# Nanobody variants against translation initiation factor IF-3

The target was bacterial translation initiation factor IF-3.

Target sequence: MARERSLDLVEVSPNSDPPVCRIMDYGKYKFDQEKKQRIAKKNQHVTQIKEIRFQVGIDDHDYHVKLKHIKEFLEKKDKVRIFLRLRGRELAHKEFATTLMEKIANDLASVGQVDSEAKFMDKTAIMVISPKK

Starting nanobody, numbered sequentially along the chain: QVQLVESGGGLVQAGGSLRLSCAASGRTSSIYATGWFRQAPGKEREFVAVVMRSFGLADYAHSVKGRFTISRDNAKNTVYLQMNSLKPEDTAVYYCAVSLSPDSWDEYDYWGQGTQVTVSS

Computed backbone of the complex, before any changes:
């Protein structure tokens, strides 16, 4: 079992009689410490910013699918950056983006709050929504 | 292919109201946006209003904002332009037009034949 220990383990310890046991004990200790740290890392929630893209011409079904995903992210205490790119003819009508962004914010009012109101950057409107406390 | 038929034009006194209709037929599932334009004698055609296929997203020329409302009846493939508080300056031939995609939209893809609106003082 651990006696031949593939002999890839070795550490000399003050305990002369069970040097193999101490080598195993040290290796197991280090492995357990690394496992504990890995488990703690796995269980730690780090607030993330999720990005969801919309189009001005999005249909009702796709809208509600995206809305559901946003709600799930907000329930997990993540922030959501909503990204709406205007194309072609839409660039002459920035009110499309403003109106859609207001609708999204209103539809999410029960689970989130607007951190950053919609702002245009180049051809894109961007709005950030945070979880409600 | 999309065919557009405007209706609802006519003669109305200043301060009155009219509702224009744009009925679409053919490959209407391809329509991305429907717009209204107008052209008065001796003038270039000008934008009036536009409505997107989804959610009633709309925009208006400054000269008609607050007086005109564009709306859409999905079941009838018809777009309406409700014109209130009409002025003599609104006299023109009104055209509806559709765009099939935002990506190639320099001009609208299909146009109706137009309906005359005349506003008397």
């Amino acid at each position: 079992m651990a006696r031949e220990r593939s002999l890839d383990l070795v550490e000399v310890s003050p305990n002369s009689d069970p040097p193999v046991c101490r080598i195993m004990d040290y290796g197991k200790y280090k492995f357990d410490q690394e496992k504990k740290q890995r488990i703690a890392k796995k269980n730690q929630h780090v607030t993330q910013i999720k990005e969801i893209r919309f189009q001005v011409g999005i249909d009702d079904h796709d809208y509600h699918v995206k809305l559901k995903h946003i709600k799930e992210f907000l329930e997990k205490k993540d922030k959501v950056r909503i990204f709406l790119r205007l194309r072609g003819r839409e660039l002459a009508h920035k009110e499309f983006a403003t109106t859609l962004m207001e609708k999204i914010a209103n539809d999410l009012a029960s689970v989130g709050q607007v951190d950053s109101e919609a702002k245009f950057m180049d051809k894109t409107a961007i709005m950030v929504i945070s979880p409600k406390k | 292919q999309v065919q557009l038929v405007e209706s609802g034009g006519g003669l109305v006194q200043a301060g009155g109201s009219l509702r224009l209709s744009c009925a679409a037929s053919g490959r209407t599932s391809s329509i991305y946006a429907t717009g209204w334009f107008r052209q008065a004698p001796g003038k270039e055609r000008e934008f009036v209003a536009v409505v997107m296929r989804s959610f009633g997203l709309a925009d208006y020329a400054h000269s008609v904002k607050g007086r005109f409302t564009i709306s859409r009846d999905n079941a009838k493939n018809t777009v309406y332009l409700q014109m209130n508080s009409l002025k003599p300056e609104d006299t023109a031939v009104y055209y509806c037009a559709v765009s099939l995609s935002p990506d190639s939209w320099d001009e609208y893809d299909y146009w109706g034949q137009g309906t005359q609106v005349t506003v008397s003082s």

All structures and binding effects described here were computed, not measured.

## CDR2 and CDR3 against the target's loops and helices

The first variant combined Ala58Glu, Asp59Lys, Pro102Phe and Asp103Phe, and was predicted to bind worse than the starting design. It could not be placed reliably on the target. Originally, binder Asp59 had hydrogen-bonded to target His93, Pro102 had rested against target Arg87 and Glu90, and Asp103 had formed a salt bridge with that arginine. Ala58 had only grazed the surface. No single swap could be blamed.

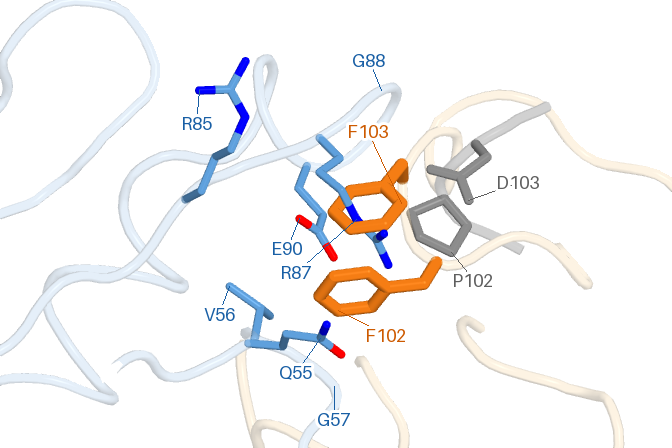
Pro102Phe and Asp103Phe near target Arg87 and Glu90, with old side chains gray, new ones orange and target residues blue. Only one of the repeated predictions is pictured each time, with dashes for its possible hydrogen bonds; a bond that most other predictions lack is treated as absent in the text.

Leu57Gln with Pro102Glu also lowered predicted affinity, and gave no dependable pose. Binder Leu57 had lain against target Val56, Thr99 and Leu100, a largely nonpolar patch likely to suit an amide poorly. Glutamate at 102 may also have been repelled by target Glu90.

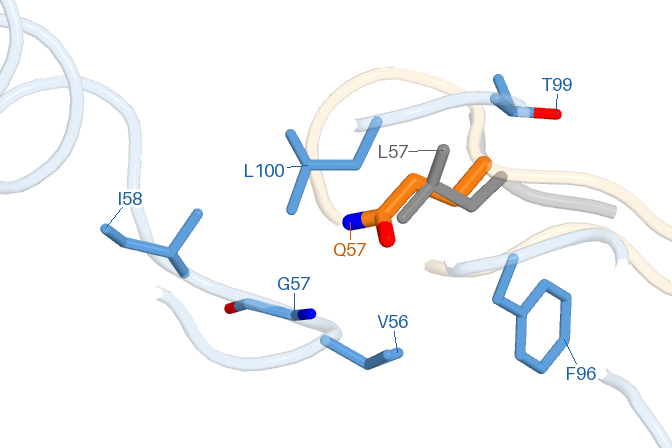
Leu57Gln beside target Val56, Phe96, Thr99 and Leu100.

Met52His and Ser99Thr together came out ahead in the prediction and were kept. In CDR2, His52 preserved methionine's contacts with target Val56 and Phe96 and added a hydrogen bond to target Glu90, while binder Ser54 gained one to the backbone of target Gly57. These may have outweighed several losses, including Ser99's hydrogen bond to target Arg89 and binder Lys65's salt bridge with target Glu95.

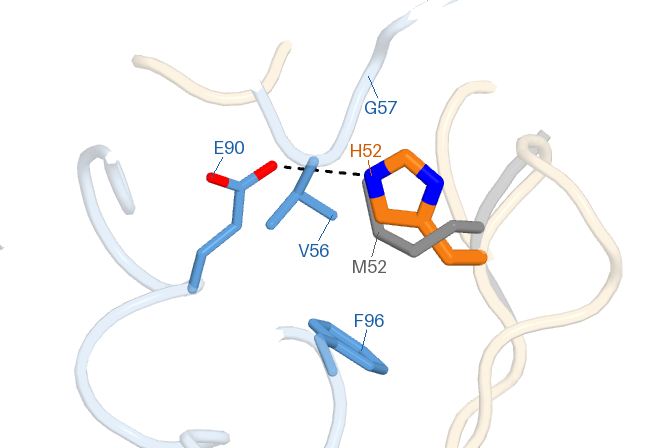
Met52His among target Val56, Gly57, Glu90 and Phe96.

With Ser54Tyr and Leu57Trp, the modelled interface deteriorated sharply relative to the best design so far. Binder Ser54 had hydrogen-bonded to the target backbone from Val56 to Ile58, and Leu57 had fitted against target Phe96, Thr99 and Leu100. Two large rings may have crowded these sites, though the pose was too uncertain to tell.

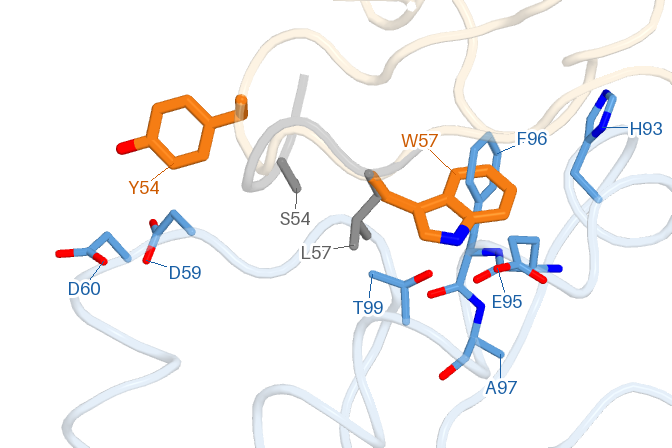
Ser54Tyr and Leu57Trp, shown with target Asp59, Asp60, Phe96 and Thr99.

The calculation strongly disfavored Asp103Val with Tyr108Asn. No trustworthy complex emerged, but valine could not have replaced the salt bridge to target Arg87, and asparagine offered less surface than the tyrosine that had leaned on target Arg89.

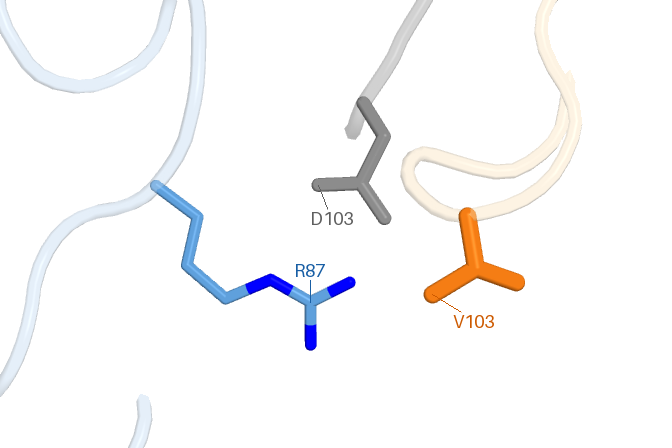
Asp103Val next to target Arg87.

## Around the target's Phe96 and Arg89

Predicted affinity was much lower for His52Asn with Thr99Asp, and the binding arrangement was unresolved. Asparagine probably covered target Val56 and Phe96 less well than histidine had. Binder Thr99 had made no lasting target contact, so any harm from a charge there may have been indirect.

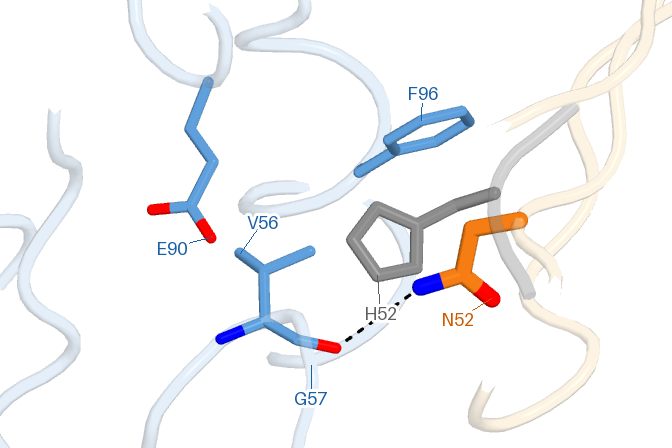
His52Asn with target Val56, Glu90 and Phe96.

Val50Leu plus Asp106Glu fell far behind in the prediction, without a credible pose. Binder Val50 had touched target His93 and Phe96, and Asp106 had made a backbone hydrogen bond to target Arg89. Both swaps were chemically conservative, and the contacts did not explain so large a drop.

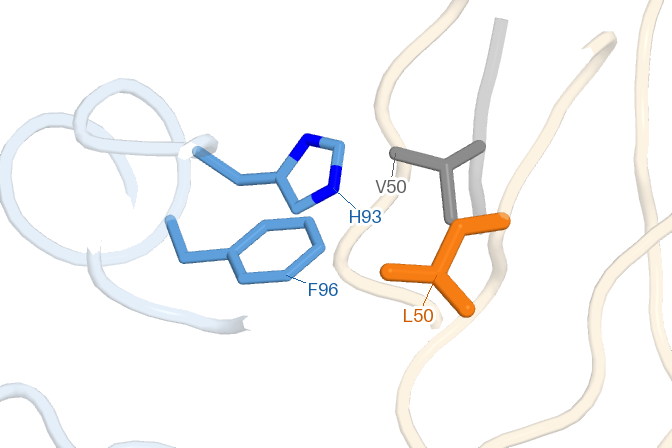
Val50Leu facing target His93 and Phe96.

His52Leu and Trp105Gly were favored by the calculation, and this variant became the best design so far. Binder Leu52 gave up histidine's contacts with target Glu90 and Val56 but stayed against Phe96, a natural partner for a nonpolar side chain. Where Trp105 had merely brushed target Arg89, Gly105 made a backbone hydrogen bond to it. Either swap could have offset the few CDR2 contacts lost nearby.

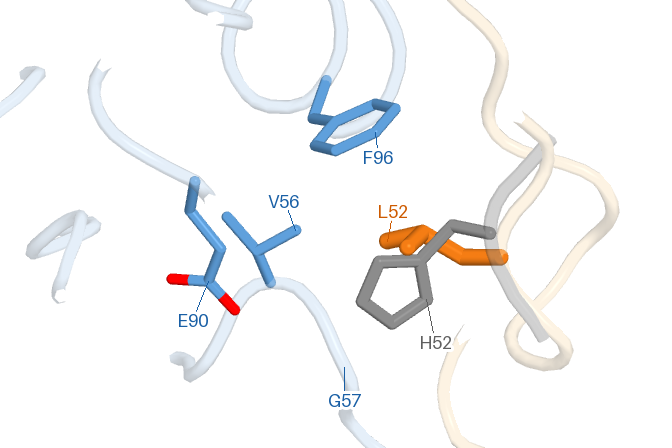
His52Leu near target Val56, Glu90 and Phe96.

A variant carrying Tyr32Arg, Leu52Tyr, Ser54Thr and Ser104Ala was predicted to bind far worse. Its position on the target was uncertain. The swaps removed CDR1's Tyr32, which had touched target Gly57 and hydrogen-bonded to Glu90, and enlarged the residue facing target Phe96. They also altered binder Ser54, bonded to the backbone of target Ile58, and Ser104, which had little contact.

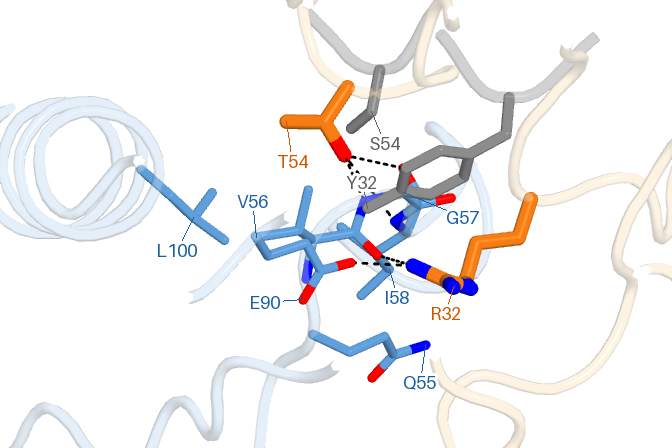
Ser54Thr and Tyr32Arg around target Gly57, Ile58 and Glu90.

Leu52Phe with Ser104Asp likewise gave much lower predicted affinity, and no reliable model of the complex. Along with the previous variant, this suggested that a six-membered ring at binder position 52 fitted poorly beside target Phe96, although neither ring was tested alone.

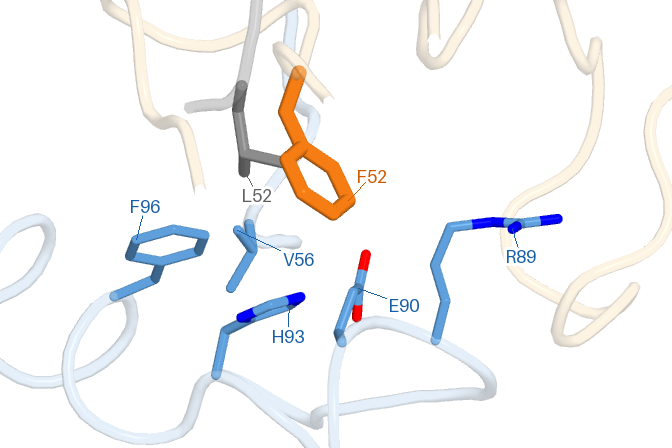
Leu52Phe amid target Val56, Glu90, His93 and Phe96.

The pair Ser104Tyr and Gly105Glu was heavily disfavored by the calculation. Binder Tyr104 reached target Gly88, where serine had only skimmed Arg89, and Glu105 retained the backbone hydrogen bond to Arg89. The contacts offered no reason for the decline.

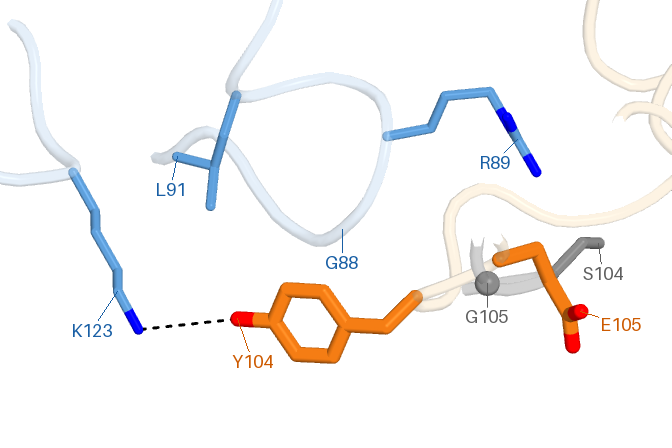
Ser104Tyr and Gly105Glu by target Gly88, Arg89 and Lys123.

## From the target's His93 to its Tyr63

After Asp59Asn and Asp103Gly, the modelled interface deteriorated greatly and the pose became unreliable. Binder Asp59 had hydrogen-bonded to target His93 while sitting near the like-charged Glu95. Any relief from neutralizing it was perhaps outweighed by a weaker bond to His93, or by losing the salt bridge between binder Asp103 and target Arg87.

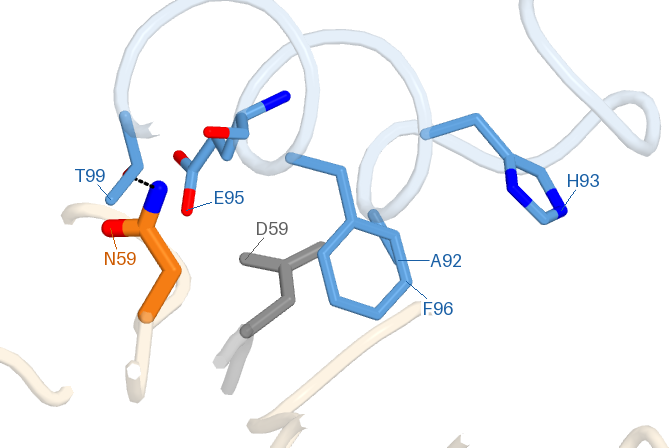
Asp59Asn alongside target His93 and Glu95.

Predicted affinity was higher with Val50Ile, Ser54Gln, Phe55Leu and Gly105Arg, and all four were carried forward. Binder Ile50 kept valine's contacts with target His93 and Phe96. Gln54 traded a hydrogen bond to the backbone of target Ile58 for contact with target Ile58 and Asp59. Leu55 still met target Asp60 and Tyr63, but now touched Ile58 instead of Lys103. Arg105 kept the backbone bond to target Arg89 and reached Gly88, despite the nearby positive charge of target Lys123. The backbone bond from binder position 106 to Arg89 gave way to one from 104. A closer fit around target Ile58 was one plausible source of the gain.

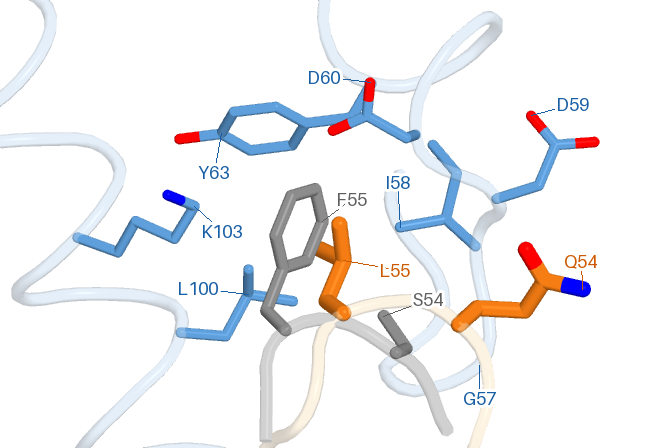
Phe55Leu and Ser54Gln with target Ile58, Asp59, Asp60 and Tyr63.

Restoring two original residues, through Leu52Met and Gln54Ser, gave a variant predicted to bind worse. Methionine touched target Val56 and Phe96, as leucine by then did. Binder Ser54 hydrogen-bonded to the backbone of target Ile58 and Asp60 but lost glutamine's broader contact, so added hydrogen bonds did not guarantee a gain.

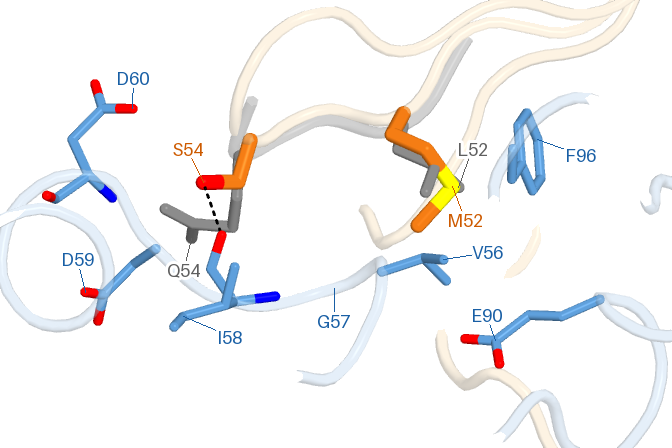
Gln54Ser and Leu52Met near target Val56, Ile58, Asp60 and Phe96.

Leu52Met, this time with Ser104Val, again came out behind in the prediction. Methionine's partners were unchanged, while binder Val104 touched target Gly88 but lacked serine's backbone bond to Arg89. The repeated decline hinted that leucine suited position 52 better here, though each accompanying swap could have been responsible.

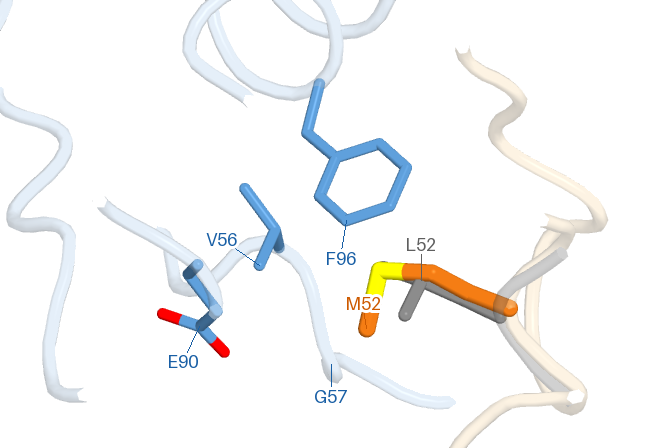
Leu52Met against target Val56 and Phe96.

## CDR1 and CDR3 at the target's Arg89

Ala33Leu with Asp106Asn improved the modelled interface, making this the best design so far. Binder Ala33 had made no consistent contact, whereas Leu33 reached target Arg89, whose long side chain offers nonpolar surface as well as charge. Position 106 only grazed that arginine before and after. Leu33 was therefore the more visible explanation, but removing a charge at 106 may have contributed.

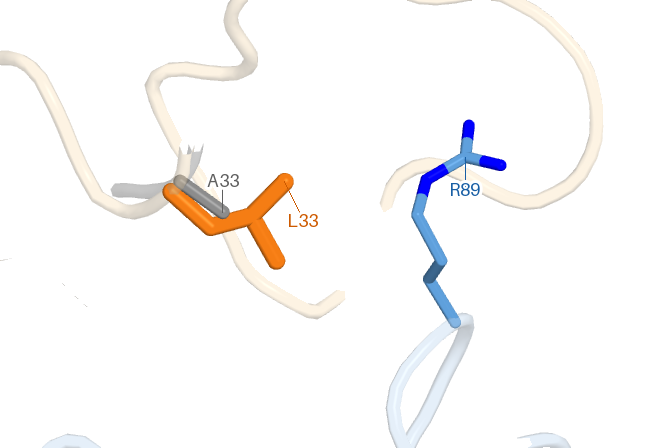
Ala33Leu beside target Arg89.

Arg105Tyr and Glu107Asp left predicted affinity about the same and were not kept. Binder Tyr105 met target Gly88, where Arg105 had by then only brushed Arg89. Asp107 preserved the backbone hydrogen bond to target Arg89, which need not depend on side-chain length.

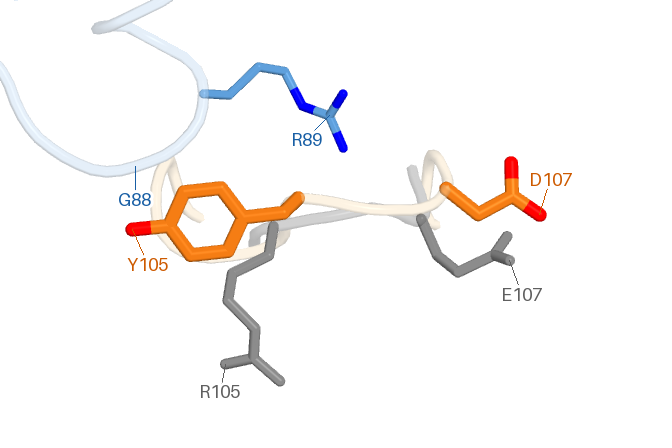
Arg105Tyr and Glu107Asp near target Gly88 and Arg89.

The prediction was roughly level for Ser104His with Arg105His, so these swaps were also left out. Binder His104 made a backbone hydrogen bond to target Arg89 and His105 rested against it. Both replaced glancing contacts, yet brought no evident advantage.

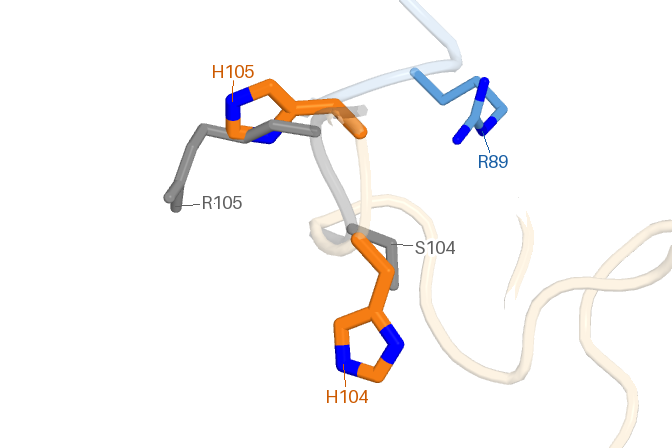
Arg105His and Ser104His around target Arg89.

## The whole interface

The best design overall was the variant that added Ala33Leu and Asp106Asn. Relative to the start, it carried Ala33Leu, Val50Ile, Met52Leu, Ser54Gln, Phe55Leu, Ser99Thr, Trp105Arg and Asp106Asn. It was predicted to bind far better, with a confidently modelled interface.

Final sequence: QVQLVESGGGLVQAGGSLRLSCAASGRTSSIYLTGWFRQAPGKEREFVAIVLRQLGLADYAHSVKGRFTISRDNAKNTVYLQMNSLKPEDTAVYYCAVTLSPDSRNEYDYWGQGTQVTVSS

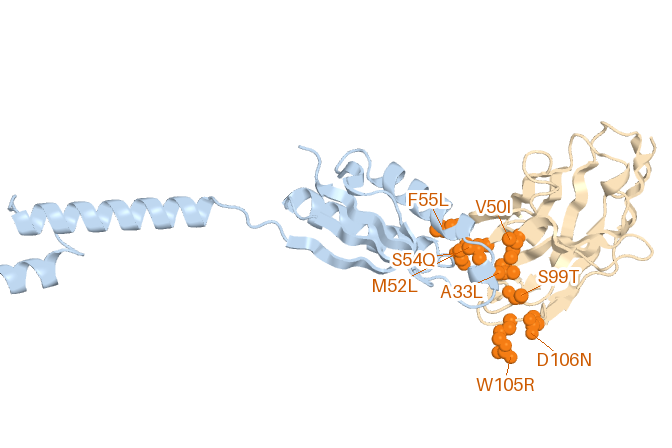
The final complex, with the target pale blue, the binder pale orange and side chains that differ from the start as orange spheres.

Because swaps always came in groups, preferences at single positions remained inferences. The predictions favored medium-sized aliphatic side chains in CDR2: Ile50, Leu52 and Leu57 around target Phe96, with the leucines also covering Val56, and Leu55 against target Ile58 and Tyr63. Gln54 supplied contact with target Ile58 and a hydrogen bond to the backbone of Asp60.

Around this core, the predictions favored keeping the binder's polar anchors: Tyr32 to target Gly57 and Glu90, Asp59 to target His93, which framework Phe47 also touched, and Asp103 to target Arg87. Target Arg89 was held between binder Leu33 and Tyr108, with backbone hydrogen bonds from Pro102 and Glu107. Binder position 105 accepted varied side chains, though not every combination.

The calculation argued against variants with Phe or Tyr at binder position 52, Gln or Trp at 57, or any tested replacement of Tyr32, Asp59, Pro102, Asp103 or Tyr108. Overall, it favored a snug aliphatic core without added aromatic bulk, with the polar anchors left intact.